Reshaping a nanobody against a DUF7344 protein

The surface this nanobody covers is a patchwork of helix and loop, with exposed leucines lying among acidic and basic side chains. It belongs to a DUF7344 domain-containing protein from Natrarchaeobaculum sulfurireducens.

Target sequence: MTLYVNRSSAGKDRSVGRGVTPATDDPFSRKQLENVLKNSRRRAVLRRLLTEPDGEQIAVRTLVADVADAEHDATAVTTLLERRQRVHVSLSRTHLPLLESRGFISYDRERGLVSPGRELLAVEDLLEKS

Starting nanobody: QVQLVESGGGLVRTGGSLRLSCAASGSTSNLLGMKWYRQAPGLQREWIATISRLGRTFYASSVEGRFTGSRENEETVYLYLNNLEPEDTAVYYCEVYDFAVGQTYWGQGTQVTVSS

The two are predicted to dock like this:
């Protein structure tokens, strides 16, 4: 897996940069890490990527299926198809863009592919415990 | 309360090799994976490698295939620089995040200079 270098922001309080390349030099803050890890779907995406050898790409459809299937509830009134659709919208509109903006993944929206970002391996230990 | 010390830099000829090390000391039990960066004169600091606590590695495309990271133990990682080119001339830094206190730590850096 390969990452590209990004520039950082200019302000004293603004160490996070983006927009030039997928990679960034800025260290993440405690708040950014806590924000990433507070949502169960984001954690599930990151754990799934960590199971791939050598940081291989995963299709968004595969991530959707894995997340939706893990959220099963025997008493739920929704079908698996409805759950997968809701997960798909949630991942594509909210979680994948957020994970990419923090350097945890690279998200190719046009090809529907996700790969690990530069920050993912740094937090591997925390994901295995949660 | 964490200190990072890089070492192993030096002057080498094009095509040469070096081994860099990064050693953490102090309150190290809550450190996450360790990252290597470099900064060439006049350029922004560039991420080049991450070495997880479990010893897995990711590399930037600019160094993949030439640089290899490894973890000796919970406090020490290495970065093997092979087939060095003049463009690899930079100060190399290690960086780590302490999750318990929410603090990022940087080493002072070690100079690598590659002559033609």
């Amino acid at each position: 897996m390969t990452l590209y270098v990004n520039r950082s922001s200019a302000g004293k309080d603004r160490s996070v940069g983006r927009g030039v390349t997928p990679a960034t030099d800025d260290p993440f803050s405690r708040k950014q890490l806590e924000n990433v890890l507070k949502n169960s779907r984001r954690r599930a995406v990151l754990r799934r990527l960590l199971t791939e050898p050598d940081g291989e790409q995963i299709a968004v459809r595969t991530l959707v299926a894995d997340v939706a299937d893990a959220e099963h509830d025997a008493t739920a009134v929704t079908t698996l198809l409805e759950r997968r659709q809701r997960v798909h919208v949630s991942l594509s509109r909210t979680h994948l863009p957020l994970l990419e903006s923090r350097g945890f993944i690279s998200y190719d929206r046009e090809r529907g592919l996700v790969s690990p970002g530069r920050e993912l391996l740094a937090v591997e230990d925390l994901l295995e415990k949660s | 309360q964490v200190q990072l010390v890089e070492s192993g830099g030096g002057l080498v000829r094009t095509g040469g090799s070096l081994r860099l090390s990064c050693a953490a000391s102090g309150s190290t039990s809550n450190l996450l994976g360790m990252k290597w960066y470099r900064q060439a004169p006049g350029l922004q600091r560039e991420w080049i490698a991450t070495i997880s606590r479990l010893g897995r590695t990711f590399y930037a495309s600019s160094v993949e295939g030439r640089f290899t990271g490894s973890r000796e133990n919970e406090e020490t990682v290495y970065l093997y620089l092979n087939n060095l080119e003049p463009e690899d001339t930079a100060v190399y830094y290690c960086e780590v995040y302490d999750f318990a206190v929410g603090q990022t730590y940087w080493g002072q850096g070690t100079q690598v200079t590659v002559s033609s």

Residues are numbered sequentially along each chain, without an antibody numbering scheme. Every structure and outcome here is computed, and nothing has been measured in a laboratory. Each trial mutates the binder and is compared with the baseline, the best design so far.

Trial 1. Is binding gained or reduced with alanine 100 to serine?

Prediction: Neither; it is about unchanged. In CDR3, Ala100 only grazes target Arg30, whereas Ser100 hydrogen-bonds to it through its own backbone. The binder shifts and its Phe99 meets target Glu34, but these additions bring no evident benefit. The baseline stays.

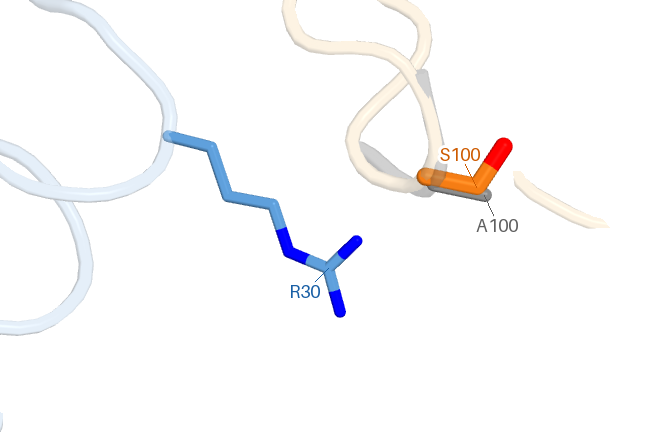
Alanine 100 to serine near target Arg30, with the old binder overlaid on the new pose and, as in all close-ups, the old side chain gray, the new orange and target residues blue. These views use one predicted model apiece and draw its polar contacts as dashes; the text counts only contacts that most of the models share.

Trial 2. Hypothetically, would valine 101 to proline plus glycine 102 to tyrosine make binding worse or better?

Prediction: Worse. Both original CDR3 residues brush target Arg30, and the variant has no reliable pose. Proline restricts the backbone and tyrosine replaces the most flexible residue, so either might distort the loop. The pair is dropped.

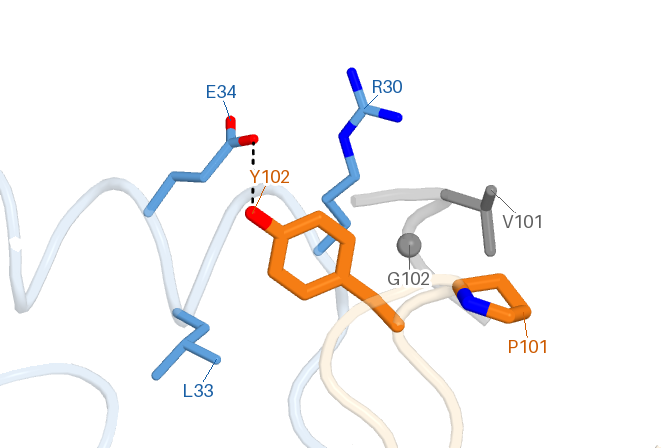
Valine 101 to proline and glycine 102 to tyrosine, with target Arg30, Leu33 and Glu34.

Trial 3. Does phenylalanine 58 to methionine, together with alanine 100 to serine, help or hurt?

Prediction: It helps. In CDR2, Phe58 rests against target Met1, Gly55, Pro116 and Leu121. Met58 keeps the last two and adds Gly117 and Arg118. Ser100 again bonds to target Arg30, while the shifted binder loses the salt bridge from its Arg53 to target Asp125. Since serine alone was neutral, methionine probably matters more, perhaps because it bends to follow the surface. Both mutations enter the baseline.

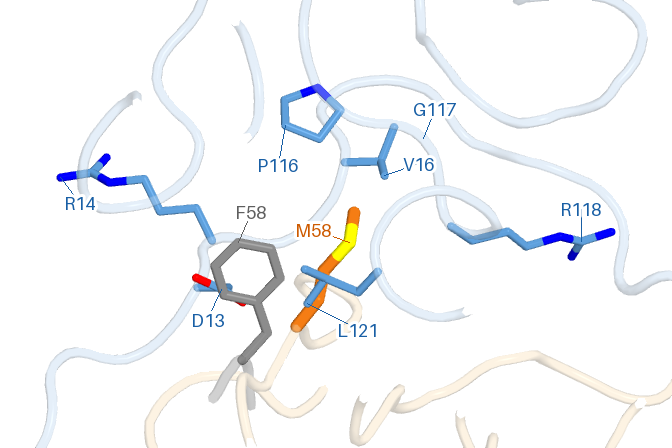
Phenylalanine 58 to methionine, with target Pro116, Gly117, Arg118 and Leu121.

Trial 4. A colleague thinks arginine 53 to tyrosine with threonine 57 to aspartate would weaken binding. Is that so?

Prediction: Yes, and by a wide margin. In the baseline's CDR2, Arg53 lies against target Asp125 and Thr57 skims target Leu121. The variant cannot be placed with confidence. Removing a positive charge and adding a negative one plausibly suits this acidic region poorly, though the two effects cannot be separated. Neither is kept.

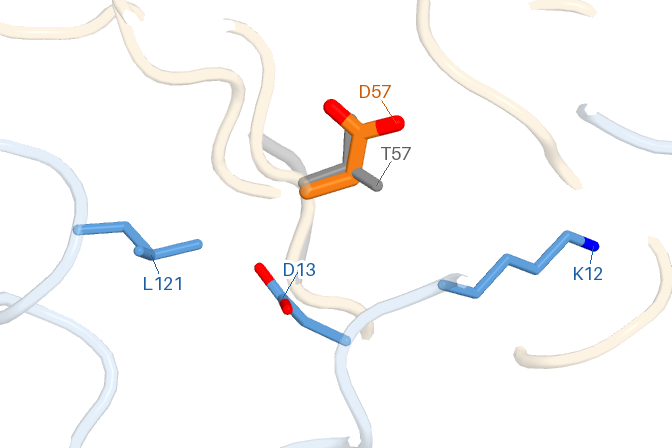
Threonine 57 to aspartate, overlaid on the earlier pose, with target Lys12, Asp13 and Leu121.

Trial 5. Is binding impaired by threonine 57 to alanine with phenylalanine 99 to tyrosine?

Prediction: Not at all; it is enhanced. Position 57 stays at the fringe of target Leu121. As the pose adjusts, the CDR3 ring at 99 trades target Arg30 for Leu33 and keeps Leu126. An aromatic ring suits two leucines, but the gain cannot be assigned to either mutation alone. Both are carried forward.

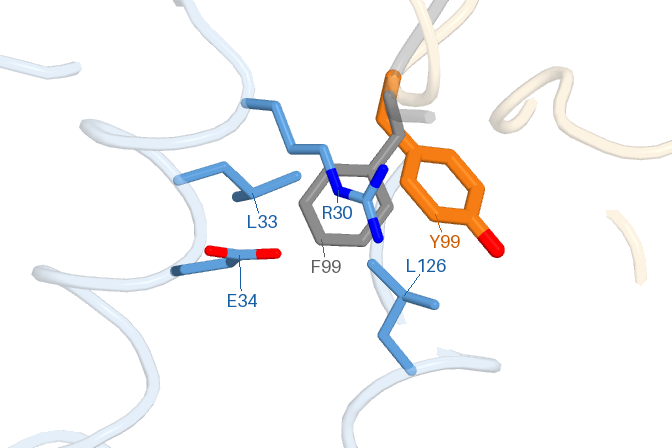
Phenylalanine 99 to tyrosine, with target Arg30, Leu33, Glu34 and Leu126.

Trial 6. Imagine a binder that differs from the baseline only by leucine 54 to arginine. How would its affinity compare?

Prediction: Higher. Leu54 in CDR2 sits against target Glu124 and Glu128, a hydrophobic side chain among acids. Arg54 keeps the Glu124 contact and forms a salt bridge with target Asp125. Binder Ser52 stops packing against Glu124 in the new pose, but the better chemical match seems to outweigh that. Arg54 joins the baseline.

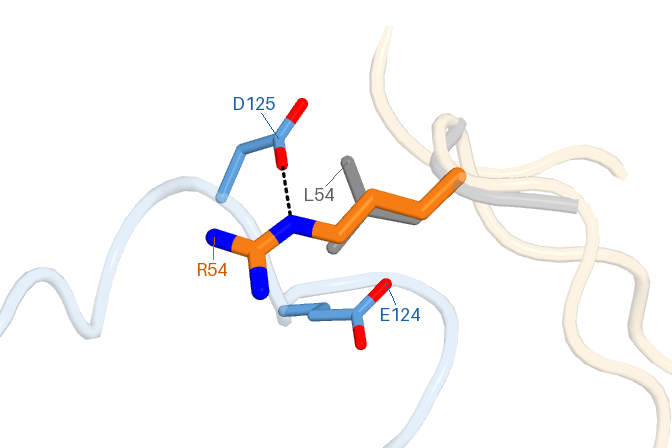
Leucine 54 to arginine beside target Glu124 and Asp125, with the old binder overlaid on the new pose.

Trial 7. Is binding gained or reduced with serine 52 to glutamine?

Prediction: Greatly reduced. Ser52 in CDR2 nestles against target Leu121 and hydrogen-bonds to target Glu124. Glutamine can also donate hydrogen bonds, yet no dependable pose emerges, which suggests too little room for the longer side chain. Serine stays.

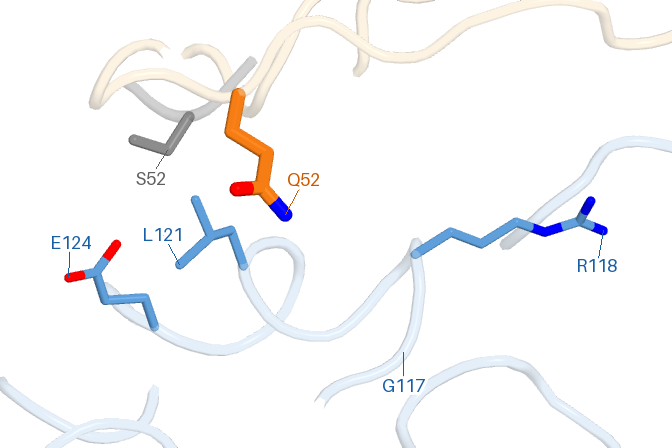
Serine 52 to glutamine, with target Arg118, Leu121 and Glu124.

Trial 8. Would alanine 57 to threonine plus methionine 58 to phenylalanine make binding worse or better?

Prediction: Worse. Position 57 hardly touches the target either way. Phe58 retains target Pro116 and Leu121 but exchanges Gly117 and Arg118 for Gly55. The binder moves, gaining a hydrogen bond from its Tyr99 to target Glu34 and losing one from its Thr104 to target Asp26. This agrees with trial 3 in favoring methionine, although threonine may contribute. Both reversions are discarded.

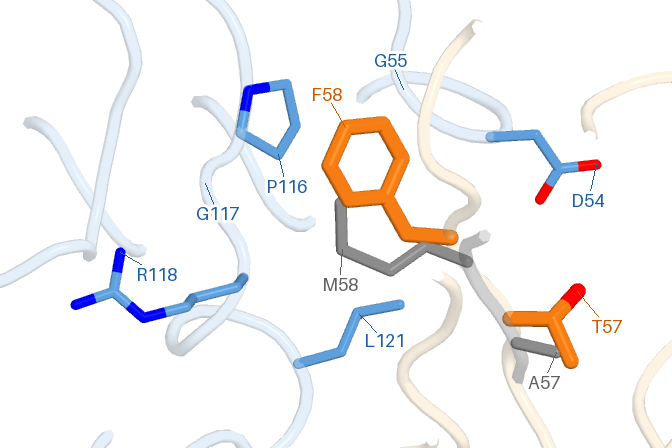
Alanine 57 to threonine and methionine 58 to phenylalanine, with target Gly55, Pro116, Gly117, Arg118 and Leu121.

Trial 9. Does arginine 54 to methionine, together with tyrosine 97 to phenylalanine, help or hurt?

Prediction: Neither. Met54 still touches target Glu124 but has no salt bridge to Asp125. In CDR3, Phe97 gives up tyrosine's hydrogen bonds to the backbone of target Phe28 and Arg30, and instead packs along Phe28, Ser29 and Arg30. Binder Tyr99 also reaches Arg30. Either the lost polar contacts are dispensable or the new packing offsets them. The baseline stands.

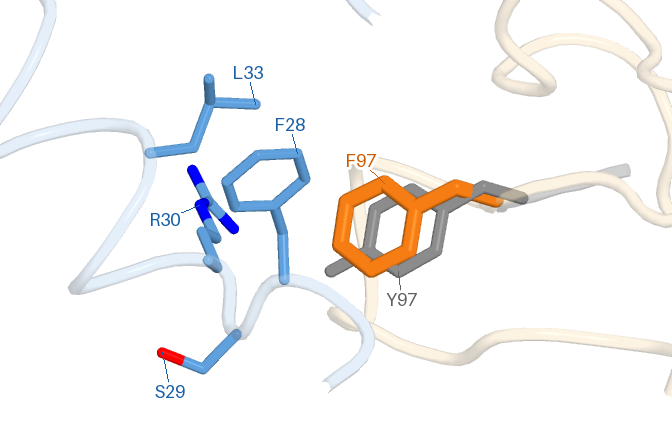
Tyrosine 97 to phenylalanine, with target Phe28, Ser29, Arg30 and Leu33.

Trial 10. A colleague expects lysine 35 to tyrosine to weaken binding. Does it?

Prediction: No, binding is comparable. Lys35 in CDR1 forms a salt bridge with target Glu119. Tyr35 substitutes a hydrogen bond and also touches target Arg30 and Ala122. In the altered pose, binder Glu95 pairs with Arg30, while binder Gly33 loses its backbone bond to Ala122. Gains and losses appear to balance, and lysine stays.

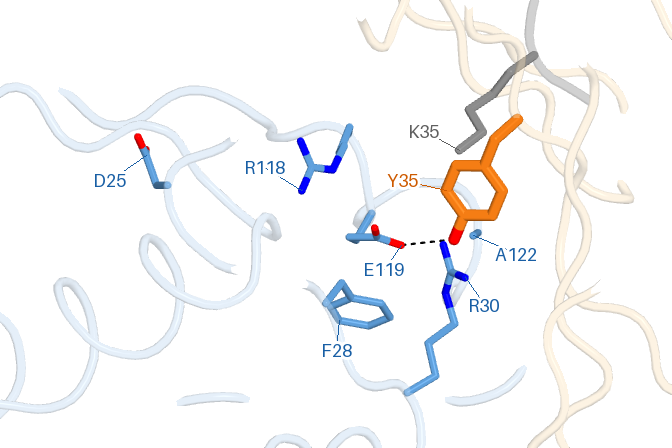
Lysine 35 to tyrosine, with target Arg30, Glu119 and Ala122.

Trial 11. Is binding impaired by threonine 50 to tryptophan with glycine 102 to glutamate?

Prediction: Yes, severely. Thr50 in CDR2 hydrogen-bonds to the backbone of target Arg118 and fits against Leu121 and Ala122, while Gly102 only grazes target Arg30. The variant finds no convincing pose. Tryptophan may overfill a snug site, but losing the loop's glycine could also matter. Neither is kept.

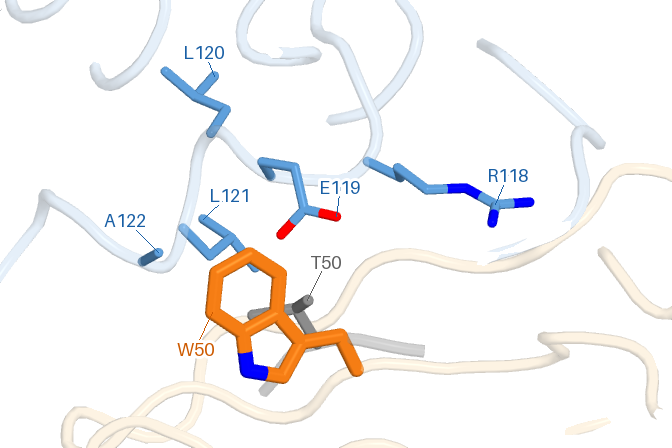
Threonine 50 to tryptophan, with target Arg118, Leu121 and Ala122.

Trial 12. Imagine the baseline with asparagine 30 to glycine and tyrosine 97 to leucine. How would its affinity compare?

Prediction: Higher. Binder position 30, in CDR1, has no lasting target contact before or after. Leu97 loses tyrosine's backbone-directed hydrogen bonds and only lightly touches target Phe28, Ser29, Arg30 and Leu33. The binder resettles: its Trp47 bonds to target Asp25, its Glu95 meets Pro27 and its Ser52 packs against Glu124 again, though its Thr104 releases Asp26. The smaller leucine may permit this seating, but glycine could share the credit. Both are adopted.

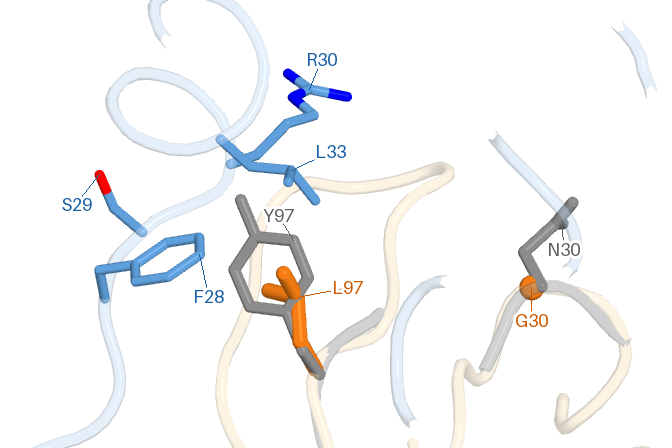
Asparagine 30 to glycine and tyrosine 97 to leucine, with target Phe28, Ser29, Arg30 and Leu33 and the old binder overlaid on the new pose.

Trial 13. Is binding gained or reduced with tyrosine 59 to valine and valine 101 to isoleucine?

Prediction: Gained. Position 59 in CDR2 makes no consistent target contact, and position 101 just brushes target Arg30 with either residue. Binder Met58 even loses its packing against target Pro116, Arg118 and Leu121, so the contacts do not explain the gain. Both mutations enter the baseline.

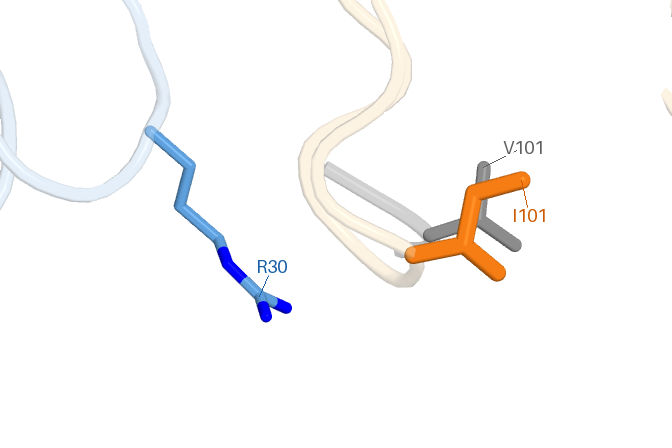
Valine 101 to isoleucine, with target Arg30.

Trial 14. Hypothetically, would threonine 50 to glutamate make binding worse or better?

Prediction: Worse. Glu50 still packs against target Leu121 and Ala122, but loses the bond to the Arg118 backbone and brings a negative charge close to target Glu119. The pose shifts, breaking binder Gly33's backbone bond to Ala122. Repulsion and the lost bonds probably both count. Threonine stays.

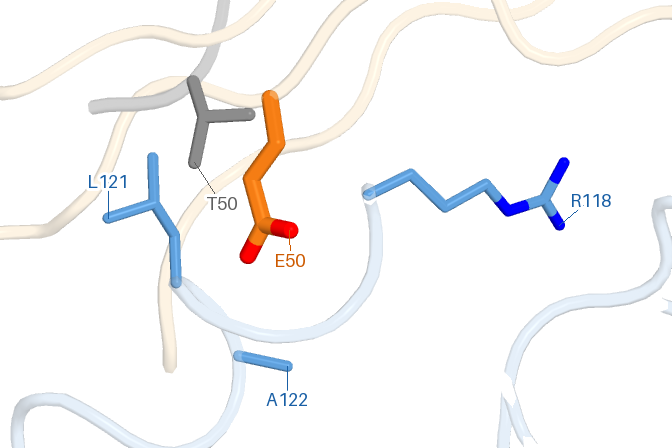
Threonine 50 to glutamate, with target Arg118, Leu121 and Ala122.

Trial 15. Does threonine 50 to isoleucine, together with leucine 97 to histidine, help or hurt?

Prediction: It hurts badly. Ile50 keeps the packing against target Leu121 and Ala122 but has no hydroxyl for the Arg118 backbone. Position 97 moves from target Arg30 to Phe28, bonding to its backbone, and binder Tyr37 and Trp47 lose their hydrogen bonds to target Asp25. The damage could come from either mutation, and both are dropped.

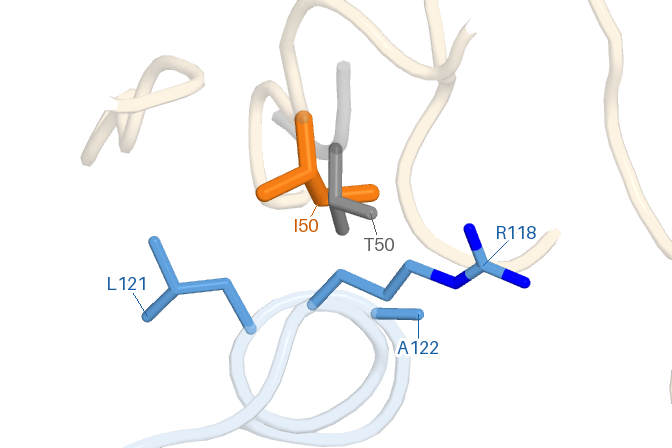
Threonine 50 to isoleucine, with target Arg118, Leu121 and Ala122.

Trial 16. A colleague suspects that methionine 34 to isoleucine with isoleucine 101 to threonine would weaken binding. Would it?

Prediction: No, binding is comparable. Binder position 34 in CDR1 has no regular target contact, and position 101 remains marginal to target Arg30. Binder Met58 regains target Pro116 without apparent benefit. These peripheral positions seem to tolerate modest changes, and the baseline stands.

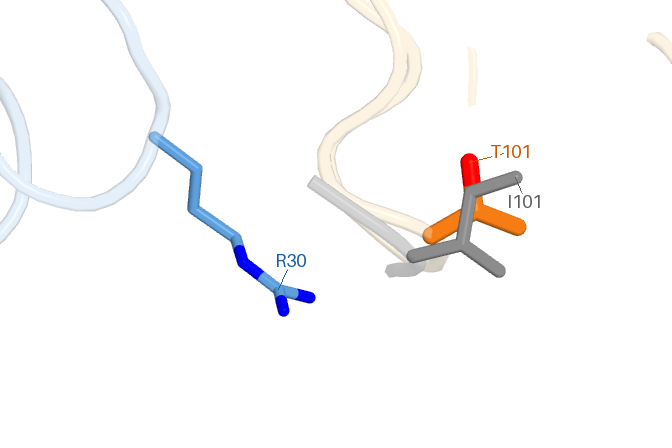
Isoleucine 101 to threonine, with target Arg30.

Trial 17. Is binding impaired by serine 52 to aspartate with methionine 58 to alanine?

Prediction: Yes, greatly. Asp52 still touches target Leu121, but faces Glu124 with a like charge where serine offered a hydrogen bond. Ala58 leaves target Gly117 and scarcely reaches Leu121. Binder Thr50 and Arg56 lose their bonds to the backbone of target Arg118 and Leu50, and binder Arg53 stops packing against Asp125. Repulsion and lost bulk may together loosen CDR2. Neither mutation is kept.

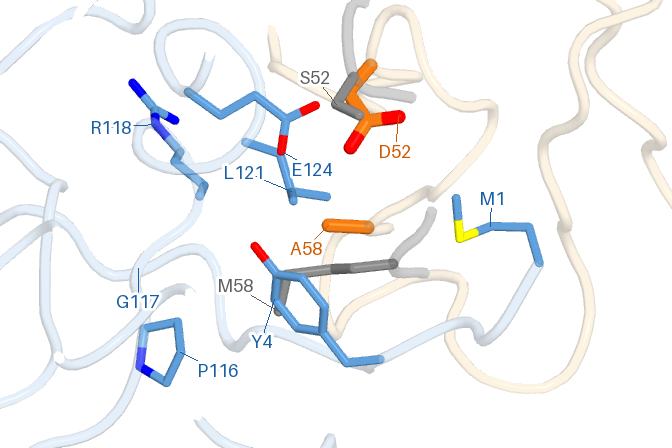
Serine 52 to aspartate and methionine 58 to alanine, with target Gly117, Arg118, Leu121 and Glu124.

The best design overall comes from trial 13. It carries Gly30, Arg54, Ala57, Met58, Val59, Leu97, Tyr99, Ser100 and Ile101, has a confidently modelled interface, and is predicted to bind far better than the start.

Final nanobody: QVQLVESGGGLVRTGGSLRLSCAASGSTSGLLGMKWYRQAPGLQREWIATISRRGRAMVASSVEGRFTGSRENEETVYLYLNNLEPEDTAVYYCEVLDYSIGQTYWGQGTQVTVSS

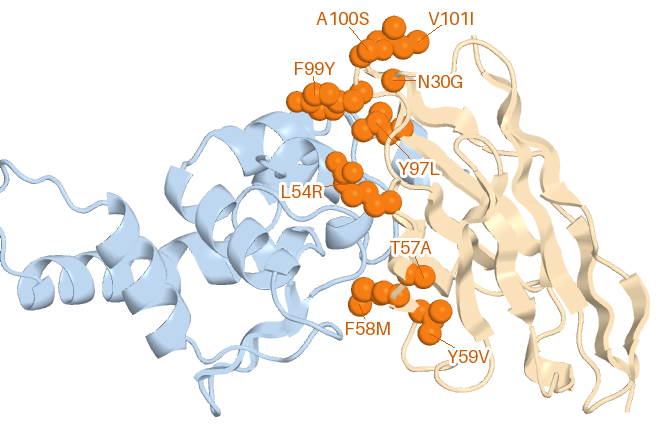
The whole final complex, with the target pale blue, the binder pale orange and side chains that differ from the start as orange spheres.

Against this target, the predictions favor a CDR2 with small hydroxyl-bearing residues at its center: Thr50 for the target's Arg118 backbone and Ser52 for its Glu124, both packed against Leu121. Around them, binder arginines at 53, 54 and 56 suit the acidic patch of target Glu124, Asp125 and Glu128, although Arg54 may be replaceable. Flexible methionine appears preferable at binder position 58, and position 35 can meet target Glu119 with lysine or tyrosine.

In CDR3, the predictions favor an aromatic residue at 99 against target Leu33 and Leu126, and leucine at 97, in a pose where framework Tyr37, Arg45 and Trp47 engage target Asp25 through Pro27. They argue against larger or acidic side chains at binder positions 50 and 52. More tentatively, since these changes come only in pairs, they discourage removing Arg53 or Gly102, placing an acid at 57 or putting proline at 101.